# Side-chain substitutions in a minibinder for mannose-1-phosphate guanylyltransferase

The starting design is a 63-residue minibinder that lays its strands and loops against a mannose-1-phosphate guanylyltransferase from the Terrabacteria group.

Target sequence: MQTAQTNLVQPSPGQTSAPEAAPFVPVILAGGSGERFWPLSRRHRPKQFLTLDDSGRSLLQATSDRLVELCGDLEGLMVVTGNDYRSQVLEQLPDMPLENLLVEPAARDTAPAVLYAALRIGRTQPDAVMGVFPADHRITDTQTFSRVVRQAIALASSSGRLVTIGITPTFPATGYGYIQRGESMGDGEEFTAYAVTRFTEKPDSETAQGFLADGGYAWNSGMFIWKVSAILDAFREHQPEMYGQLSNAMNADAQGLTHRALRETFPTLPKISIDYAILEKSDAVSVIPAEFGWDDLGDWNALERLLKGEGENVAVGRHVGLDTGGAILYTTNGDDLIATIGLDDVVVVRANEVTLVVRKDRTQDIKRVVQQLKEHPDLERFA

Starting binder sequence: MEERMKEAIRQFARNNPLGLDGESQDIDGFTVTFNAEDGAFYVKDNATGRRYPFDYEDIPELR

In silico complex, binder last:
Amino acid sequence: MQTAQTNLVQPSPGQTSAPEAAPFVPVILAGGSGERFWPLSRRHRPKQFLTLDDSGRSLLQATSDRLVELCGDLEGLMVVTGNDYRSQVLEQLPDMPLENLLVEPAARDTAPAVLYAALRIGRTQPDAVMGVFPADHRITDTQTFSRVVRQAIALASSSGRLVTIGITPTFPATGYGYIQRGESMGDGEEFTAYAVTRFTEKPDSETAQGFLADGGYAWNSGMFIWKVSAILDAFREHQPEMYGQLSNAMNADAQGLTHRALRETFPTLPKISIDYAILEKSDAVSVIPAEFGWDDLGDWNALERLLKGEGENVAVGRHVGLDTGGAILYTTNGDDLIATIGLDDVVVVRANEVTLVVRKDRTQDIKRVVQQLKEHPDLERFA
Amino acid sequence: MEERMKEAIRQFARNNPLGLDGESQDIDGFTVTFNAEDGAFYVKDNATGRRYPFDYEDIPELR
């Protein structure tokens, strides 16, 4: 028997779910403003709106494409974003209804964004299973991804637990969070679910190597699946002030034509991740580890993992090298040429009027250069 | 162009005295929609297809 019981289509408004088929509402978190791929990314066009490969689809669009497989169409999908990105989301997802765009008035990390989405979904679909997905990750095995998510939906629906998707580690990454698995939660499913013992953020190299040697750890993907009621209960228990503030603001705005209460309240909320605010405090968290070609594309070095071919260098656009190895070369204009002589382990990016040259081991410092540009009146336009 | 879009919003509001959450309207080369879920008008320039957000509270003439 191979038919998935969790392949849900979002029901029409006003329909209550049958006991065996709760609606699934995927939510994309697209509020990031990161400079991780500067100068390709810019303050006004962050990473999720970029097309990093030859597909012609942005990271946001690719994320949407995967999730439409699970919810049926764009009408079943929601996006959380900041004020400044509304037009870009609508441009890239033109068939998503306007009411499915949730605009956060200020960036406060993931916990307020998730709570906002959960409260909004709970108004009309209190029995829904909600999924939370970053807008800017890559997944290459979409079929395995869909099967993992369907199993997570079933687990969340049947158990009421907060379900995370873990990634089986393949190297001792220091830029990822780690999830320590606890007891297995059953037999016979395609993917094994575990209780979660602990979360550890961005360990040093020695600690990460220990996690791989131990084998009881998964990478934190930032993907979560839970019943709307379960996550709202968790917020009431662990973040009661945030819950009250945001719920009251949304109720106050529901009778009017403005979002004044939301706009006044949201900037006062703490900047806190959903991981720290809820998942690290709850004793009802499960993880489903899987492999489906996940990469968070954390900096330019990710391009090497994405596009690694047979040569010593990875190039998008024209490159000619002499005594050059381990390099990442990127141009946005097909008529441009990058030439290199005697360089190893560098990233060279030519994007419009900006050229970046950085050592591969210093790509995390790009943010500091971008900050210097913002502080210099003559150079701010390059940020 | 921004003032033209705001004037289209004012006309949209005059055309919908009982509530703004109705159907979109074409006005002066724009398609105007109000999204009650975020309290904003979205004005589409019909020539380019691009949509521009205008928050309700930033148009005080409508209060």

The binder's T33, N35, Y42 and R51 cover a hydrophobic patch formed by the target's L90 and L98. Its acidic E37, D55 and E57 form salt bridges with target arginines (R120, R86 and R263), while its L20, F34 and Y56 gather around the target's L257.

All structures here are computed, and every change in binding is a model's prediction rather than a measurement.

## E57R

The binder's E57 sits in a loop, resting against the target's T258 and pairing with its R263. With arginine here, does the binder become less sticky toward the target?

Yes, it is predicted to be far less sticky, and the starting design stays. The mutant cannot be placed reliably on the target, so its contacts are unknown. A likely cause is repulsion between the new positive charge and the target's R260 and R263.

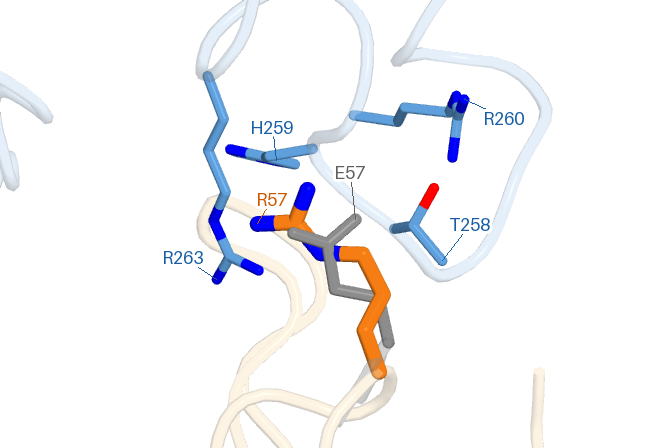
E57R is laid onto the earlier design's pose, with the old side chain in gray, the new one in orange and the target's T258, H259, R260 and R263 in blue. In every panel, a dashed line is a polar contact in that particular model; only those that persist from model to model count as bonds in the text.

## E57D

Aspartate keeps the charge of the binder's E57 but has less reach toward the target's T258 and R263. Does shortening the side chain compromise binding?

No, predicted binding is about the same, and the substitution is not kept. D57 gives up the old contacts and forms a salt bridge with the target's R260, while several contacts shift elsewhere. One arginine partner may simply stand in for another.

## Y56R

In the same binder loop, Y56 leans on the target's L257 and T258. Is trading its aromatic ring for arginine bad news for binding?

No, it is good news: predicted binding rises, and this mutant becomes the best design so far. R56 itself only grazes the target's H259. Elsewhere, the binder's E37 gains a hydrogen bond to the target's Y116, and its R51 gains one to the backbone of the target's L93. The binder's F34 moves from the target's L257 to H259, and its N35 lets go of the target's L98. The benefit may come from this resettling of the interface more than from any contact the arginine makes.

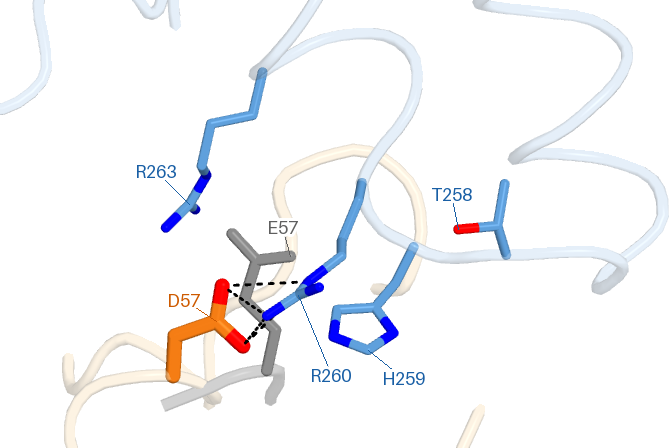
E57D is shown with the target's T258, H259, R260 and R263.



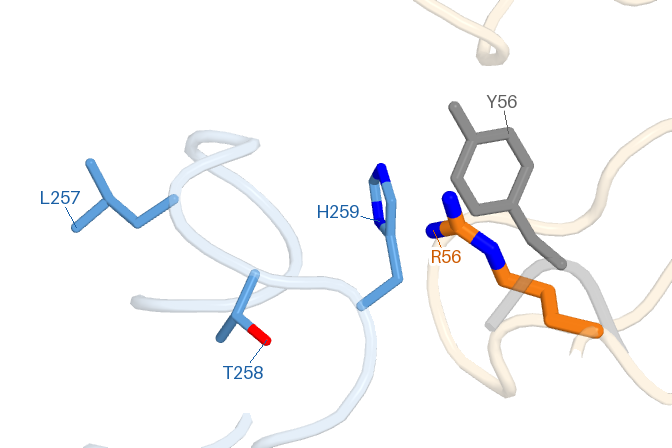
Y56R is shown with the target's L257, T258 and H259.

## D38Q

The binder's loop residue D38 lies against V103, on a strand of the target. With a longer, neutral glutamine in its place, does the binder lose some of its grip?

No, its predicted grip tightens, and D38Q is carried forward with Y56R. Q38 keeps the V103 contact and adds a hydrogen bond to the backbone of the target's L101. The binder's E37 also reaches the target's L262, although its T33, F34 and Y42 lose contacts. Glutamine probably suits this spot because its amide can reach the target strand and donate a hydrogen bond, which a charged aspartate cannot.

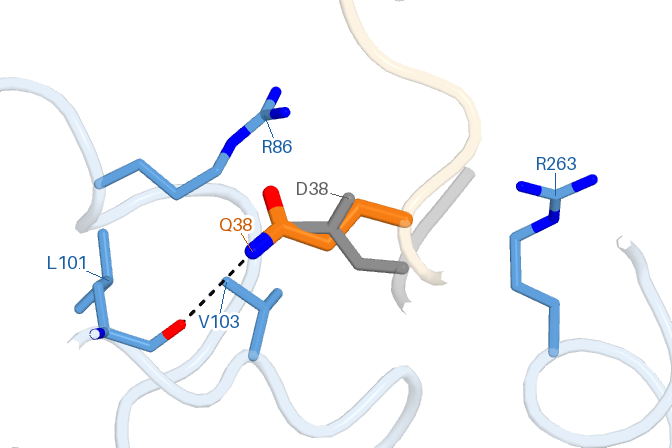
D38Q is shown with the target's R86, L101, V103 and R263.

## G39N

G39, in the binder's third strand, only brushes the target's R263. Does giving it an asparagine side chain compromise binding?

No, modelled binding is essentially intact, and the best design so far keeps glycine. N39 makes fuller contact with R263, but that extra touch seems to add little.

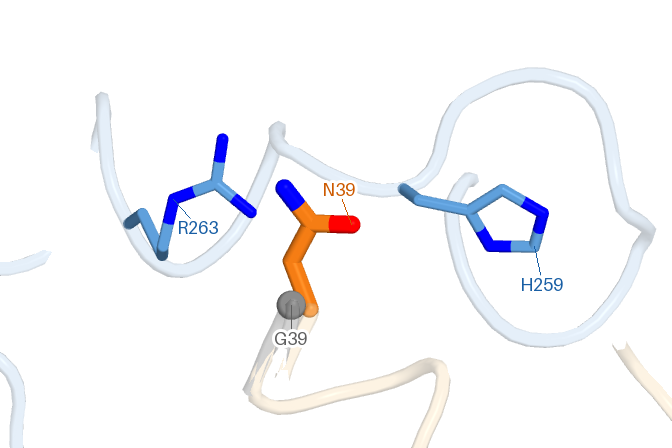
G39N is shown with the target's H259 and R263.

## A40S

Next along that strand, the binder's A40 makes glancing contact with the target's R86. Serine adds a hydroxyl group. Is that bad news for binding?

Yes, predicted binding suffers badly, so alanine stays. S40 forms a hydrogen bond to R86, the binder's D55 and E57 gain salt bridges, and its P53 loses touch with the target's S87. These contacts do not explain so large a drop. Perhaps a polar group is costly to bury here.

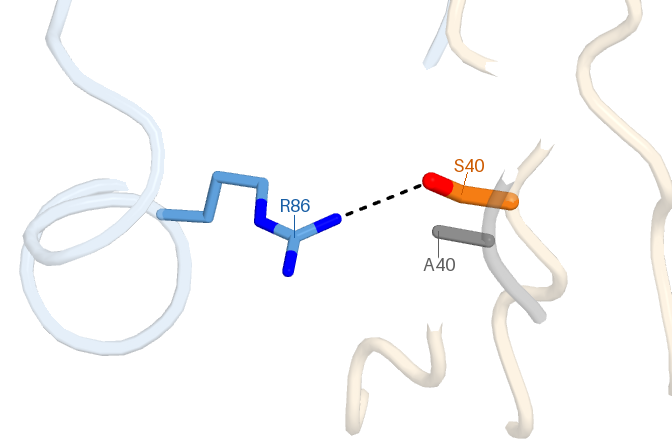
A40S is shown with the target's R86.

## D55K

In the best design so far, D55 on the binder's fourth strand forms a salt bridge with the target's R86. With lysine there, does the binder become less sticky?

Yes, far less sticky by prediction, and D55 is retained. No dependable bound arrangement emerges for this mutant. Reversing the charge probably turns an attraction to R86 into a repulsion.

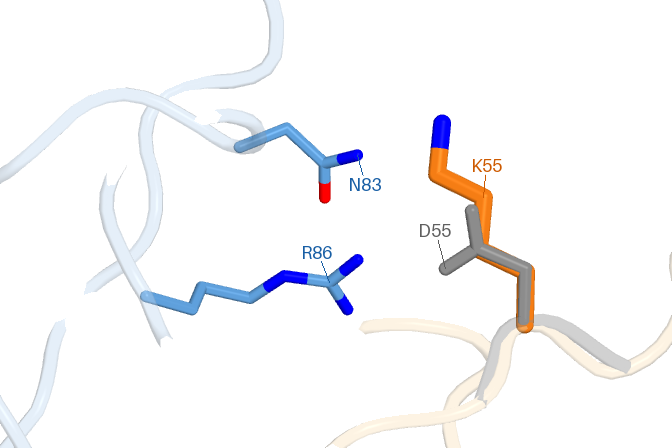
D55K is laid onto the earlier design's pose beside the target's N83 and R86.

## R51I

R51, also on the binder's fourth strand, lies along the target's L90, P94 and L98 and hydrogen-bonds to the backbone of its L93, P94 and M96. Does a purely hydrophobic isoleucine compromise binding?

Yes, computed binding weakens, and arginine stays. I51 touches only L90, and the binder's P53 loses contact with the target's S87. Arginine appears to do double duty, with its carbon chain covering the hydrophobic patch while its tip bonds to the target's loop. Isoleucine is shorter and has no polar tip.

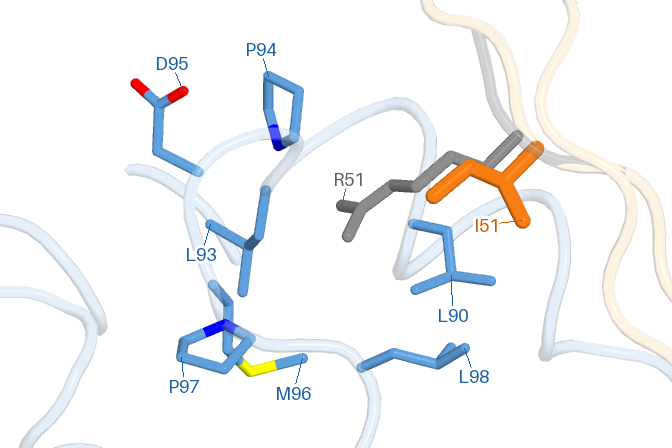
R51I is shown with the target's L90 and the stretch from L93 to L98.

## Q38Y

The binder's Q38 touches the target's V103 and hydrogen-bonds to the backbone of its L101. Would tyrosine here spell trouble for binding?

Yes, predicted binding falls sharply, and glutamine is kept. The mutant's placement is too uncertain to give contacts. A bulky, rigid ring may not fit where aspartate and glutamine both do, and it is unlikely to reproduce glutamine's backbone hydrogen bond.

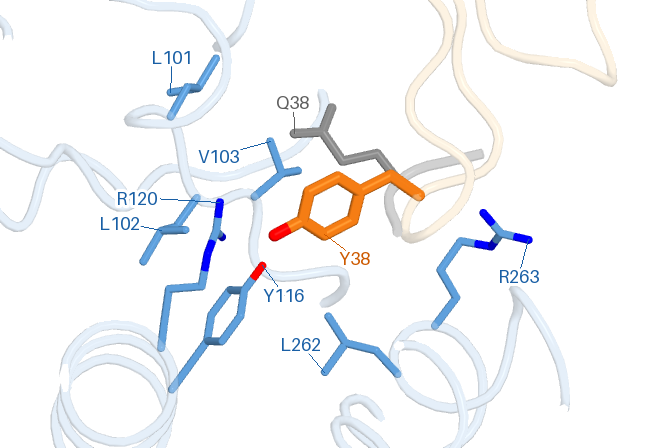
Q38Y is laid onto the earlier design's pose among target residues including L101, V103, Y116 and R120.

## N35M

N35, on the binder's second strand, touches the target's L98 in the starting design but has no lasting contact in the best design so far. With methionine, does the binder hold the target less firmly?

No, it is predicted to hold more firmly, and N35M joins D38Q and Y56R. M35 settles against the target's L98 and E99. The binder's T33 regains its contact with L98, while its R51 no longer presses against the target's P94. A flexible, nonpolar side chain probably helps by covering more of the leucine patch.

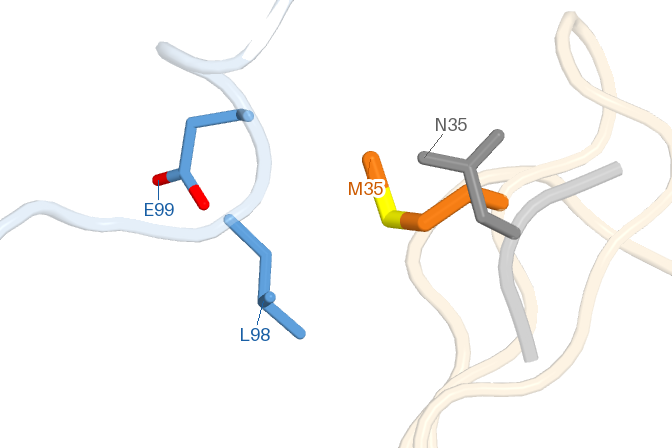
N35M is shown with the target's L98 and E99.

## K6R

K6 lies in the binder's first helix and makes no persistent contact with the target. Does changing it to arginine compromise binding?

No, predicted binding is about level, and lysine stays. R6 does not engage the target either, as one might expect of a substitution that keeps the charge and lies away from the interface.

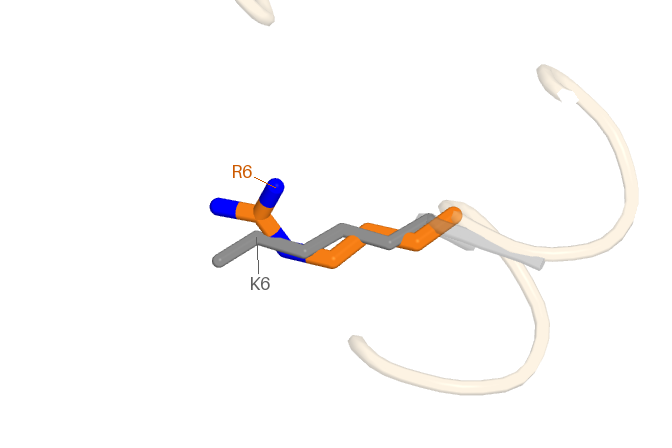
K6R is shown with no target residue near enough to draw.

## E57W

In the best design so far, the binder's E57 no longer has a regular partner on the target. Is a large tryptophan here bad news for binding?

No, the prediction is neutral, and E57 remains. W57 lies against the target's R260 and R263, and the binder's R56 gains a hydrogen bond to the target's H259, without a clear net benefit. Since both aspartate and tryptophan are tolerated, the trouble with arginine at this position is more likely its charge than its size, though these mutants are not all built on the same design.

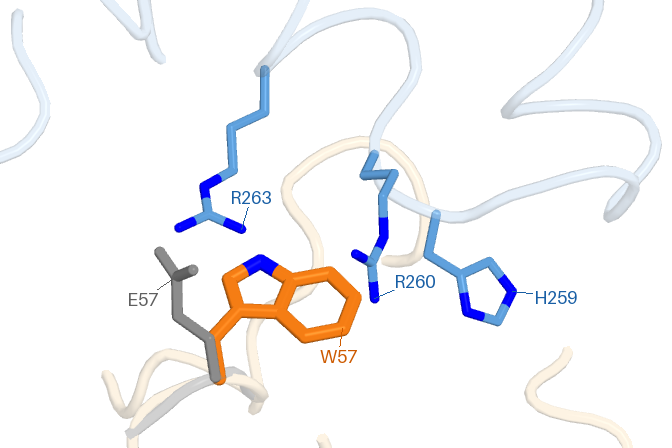
E57W is shown with the target's H259, R260 and R263.

## G19S

The binder's loop residue G19 just skims the target's H259. With serine, does the binder become less sticky?

No, it is modelled as about equally sticky, and glycine stays. S19 has no stable target contact. The binder's D21 and R56 gain hydrogen bonds to H259, and its D55 gains a salt bridge with the target's R263. These polar contacts may do little more than replace interactions with water.

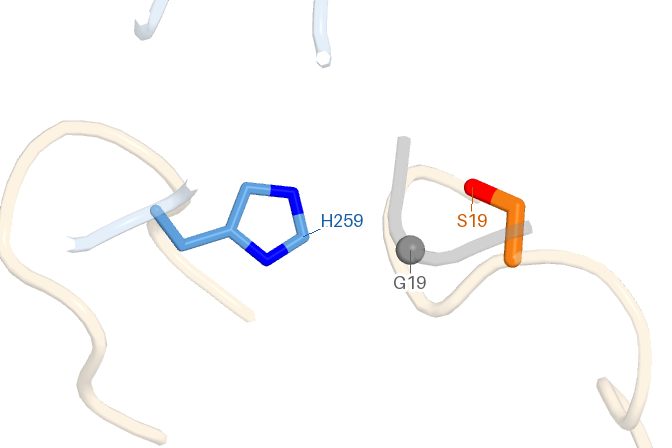
G19S is shown with the target's H259.

## N35M/D38Q/Y56R

The best design overall carries N35M/D38Q/Y56R. It is predicted to bind far better than the starting design, and its interface is modelled with confidence.

Final binder sequence: MEERMKEAIRQFARNNPLGLDGESQDIDGFTVTFMAEQGAFYVKDNATGRRYPFDREDIPELR

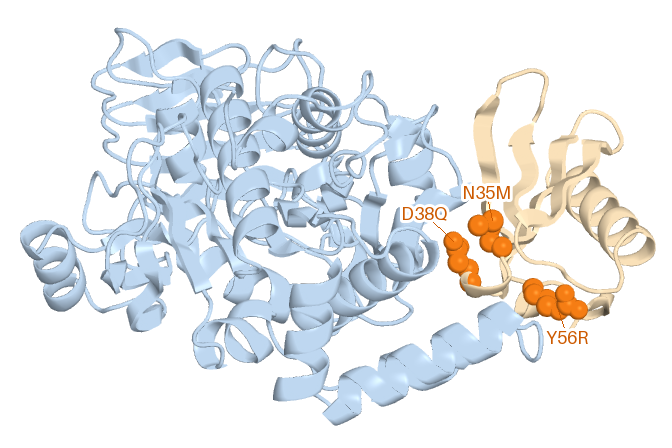
The whole final complex is shown with the target in pale blue, the binder in pale orange and the side chains that differ from the start as orange spheres.

## What this target wants from a binder

The predictions favor nonpolar cover over the target's L90 and L98, supplied by the binder's T33, M35, Y42 and the stem of R51. They also favor long hydrogen-bond donors that reach the target's backbone: arginine at binder position 51 for the loop from L93 to M96, and glutamine at position 38 for L101.

Acidic side chains meet the target's arginines in the favored design. The binder's D55 pairs with R86, and its E37, which no mutant tests, pairs with R120 and also bonds to the target's Y116. At binder position 56, the predictions prefer arginine to tyrosine, apparently for indirect reasons.

They argue against a positive charge at binder positions 55 and 57, tyrosine at 38, isoleucine at 51, and serine in place of the small, nonpolar A40. Extra contacts alone, such as those from asparagine at 39 or tryptophan at 57, are not enough to raise predicted binding.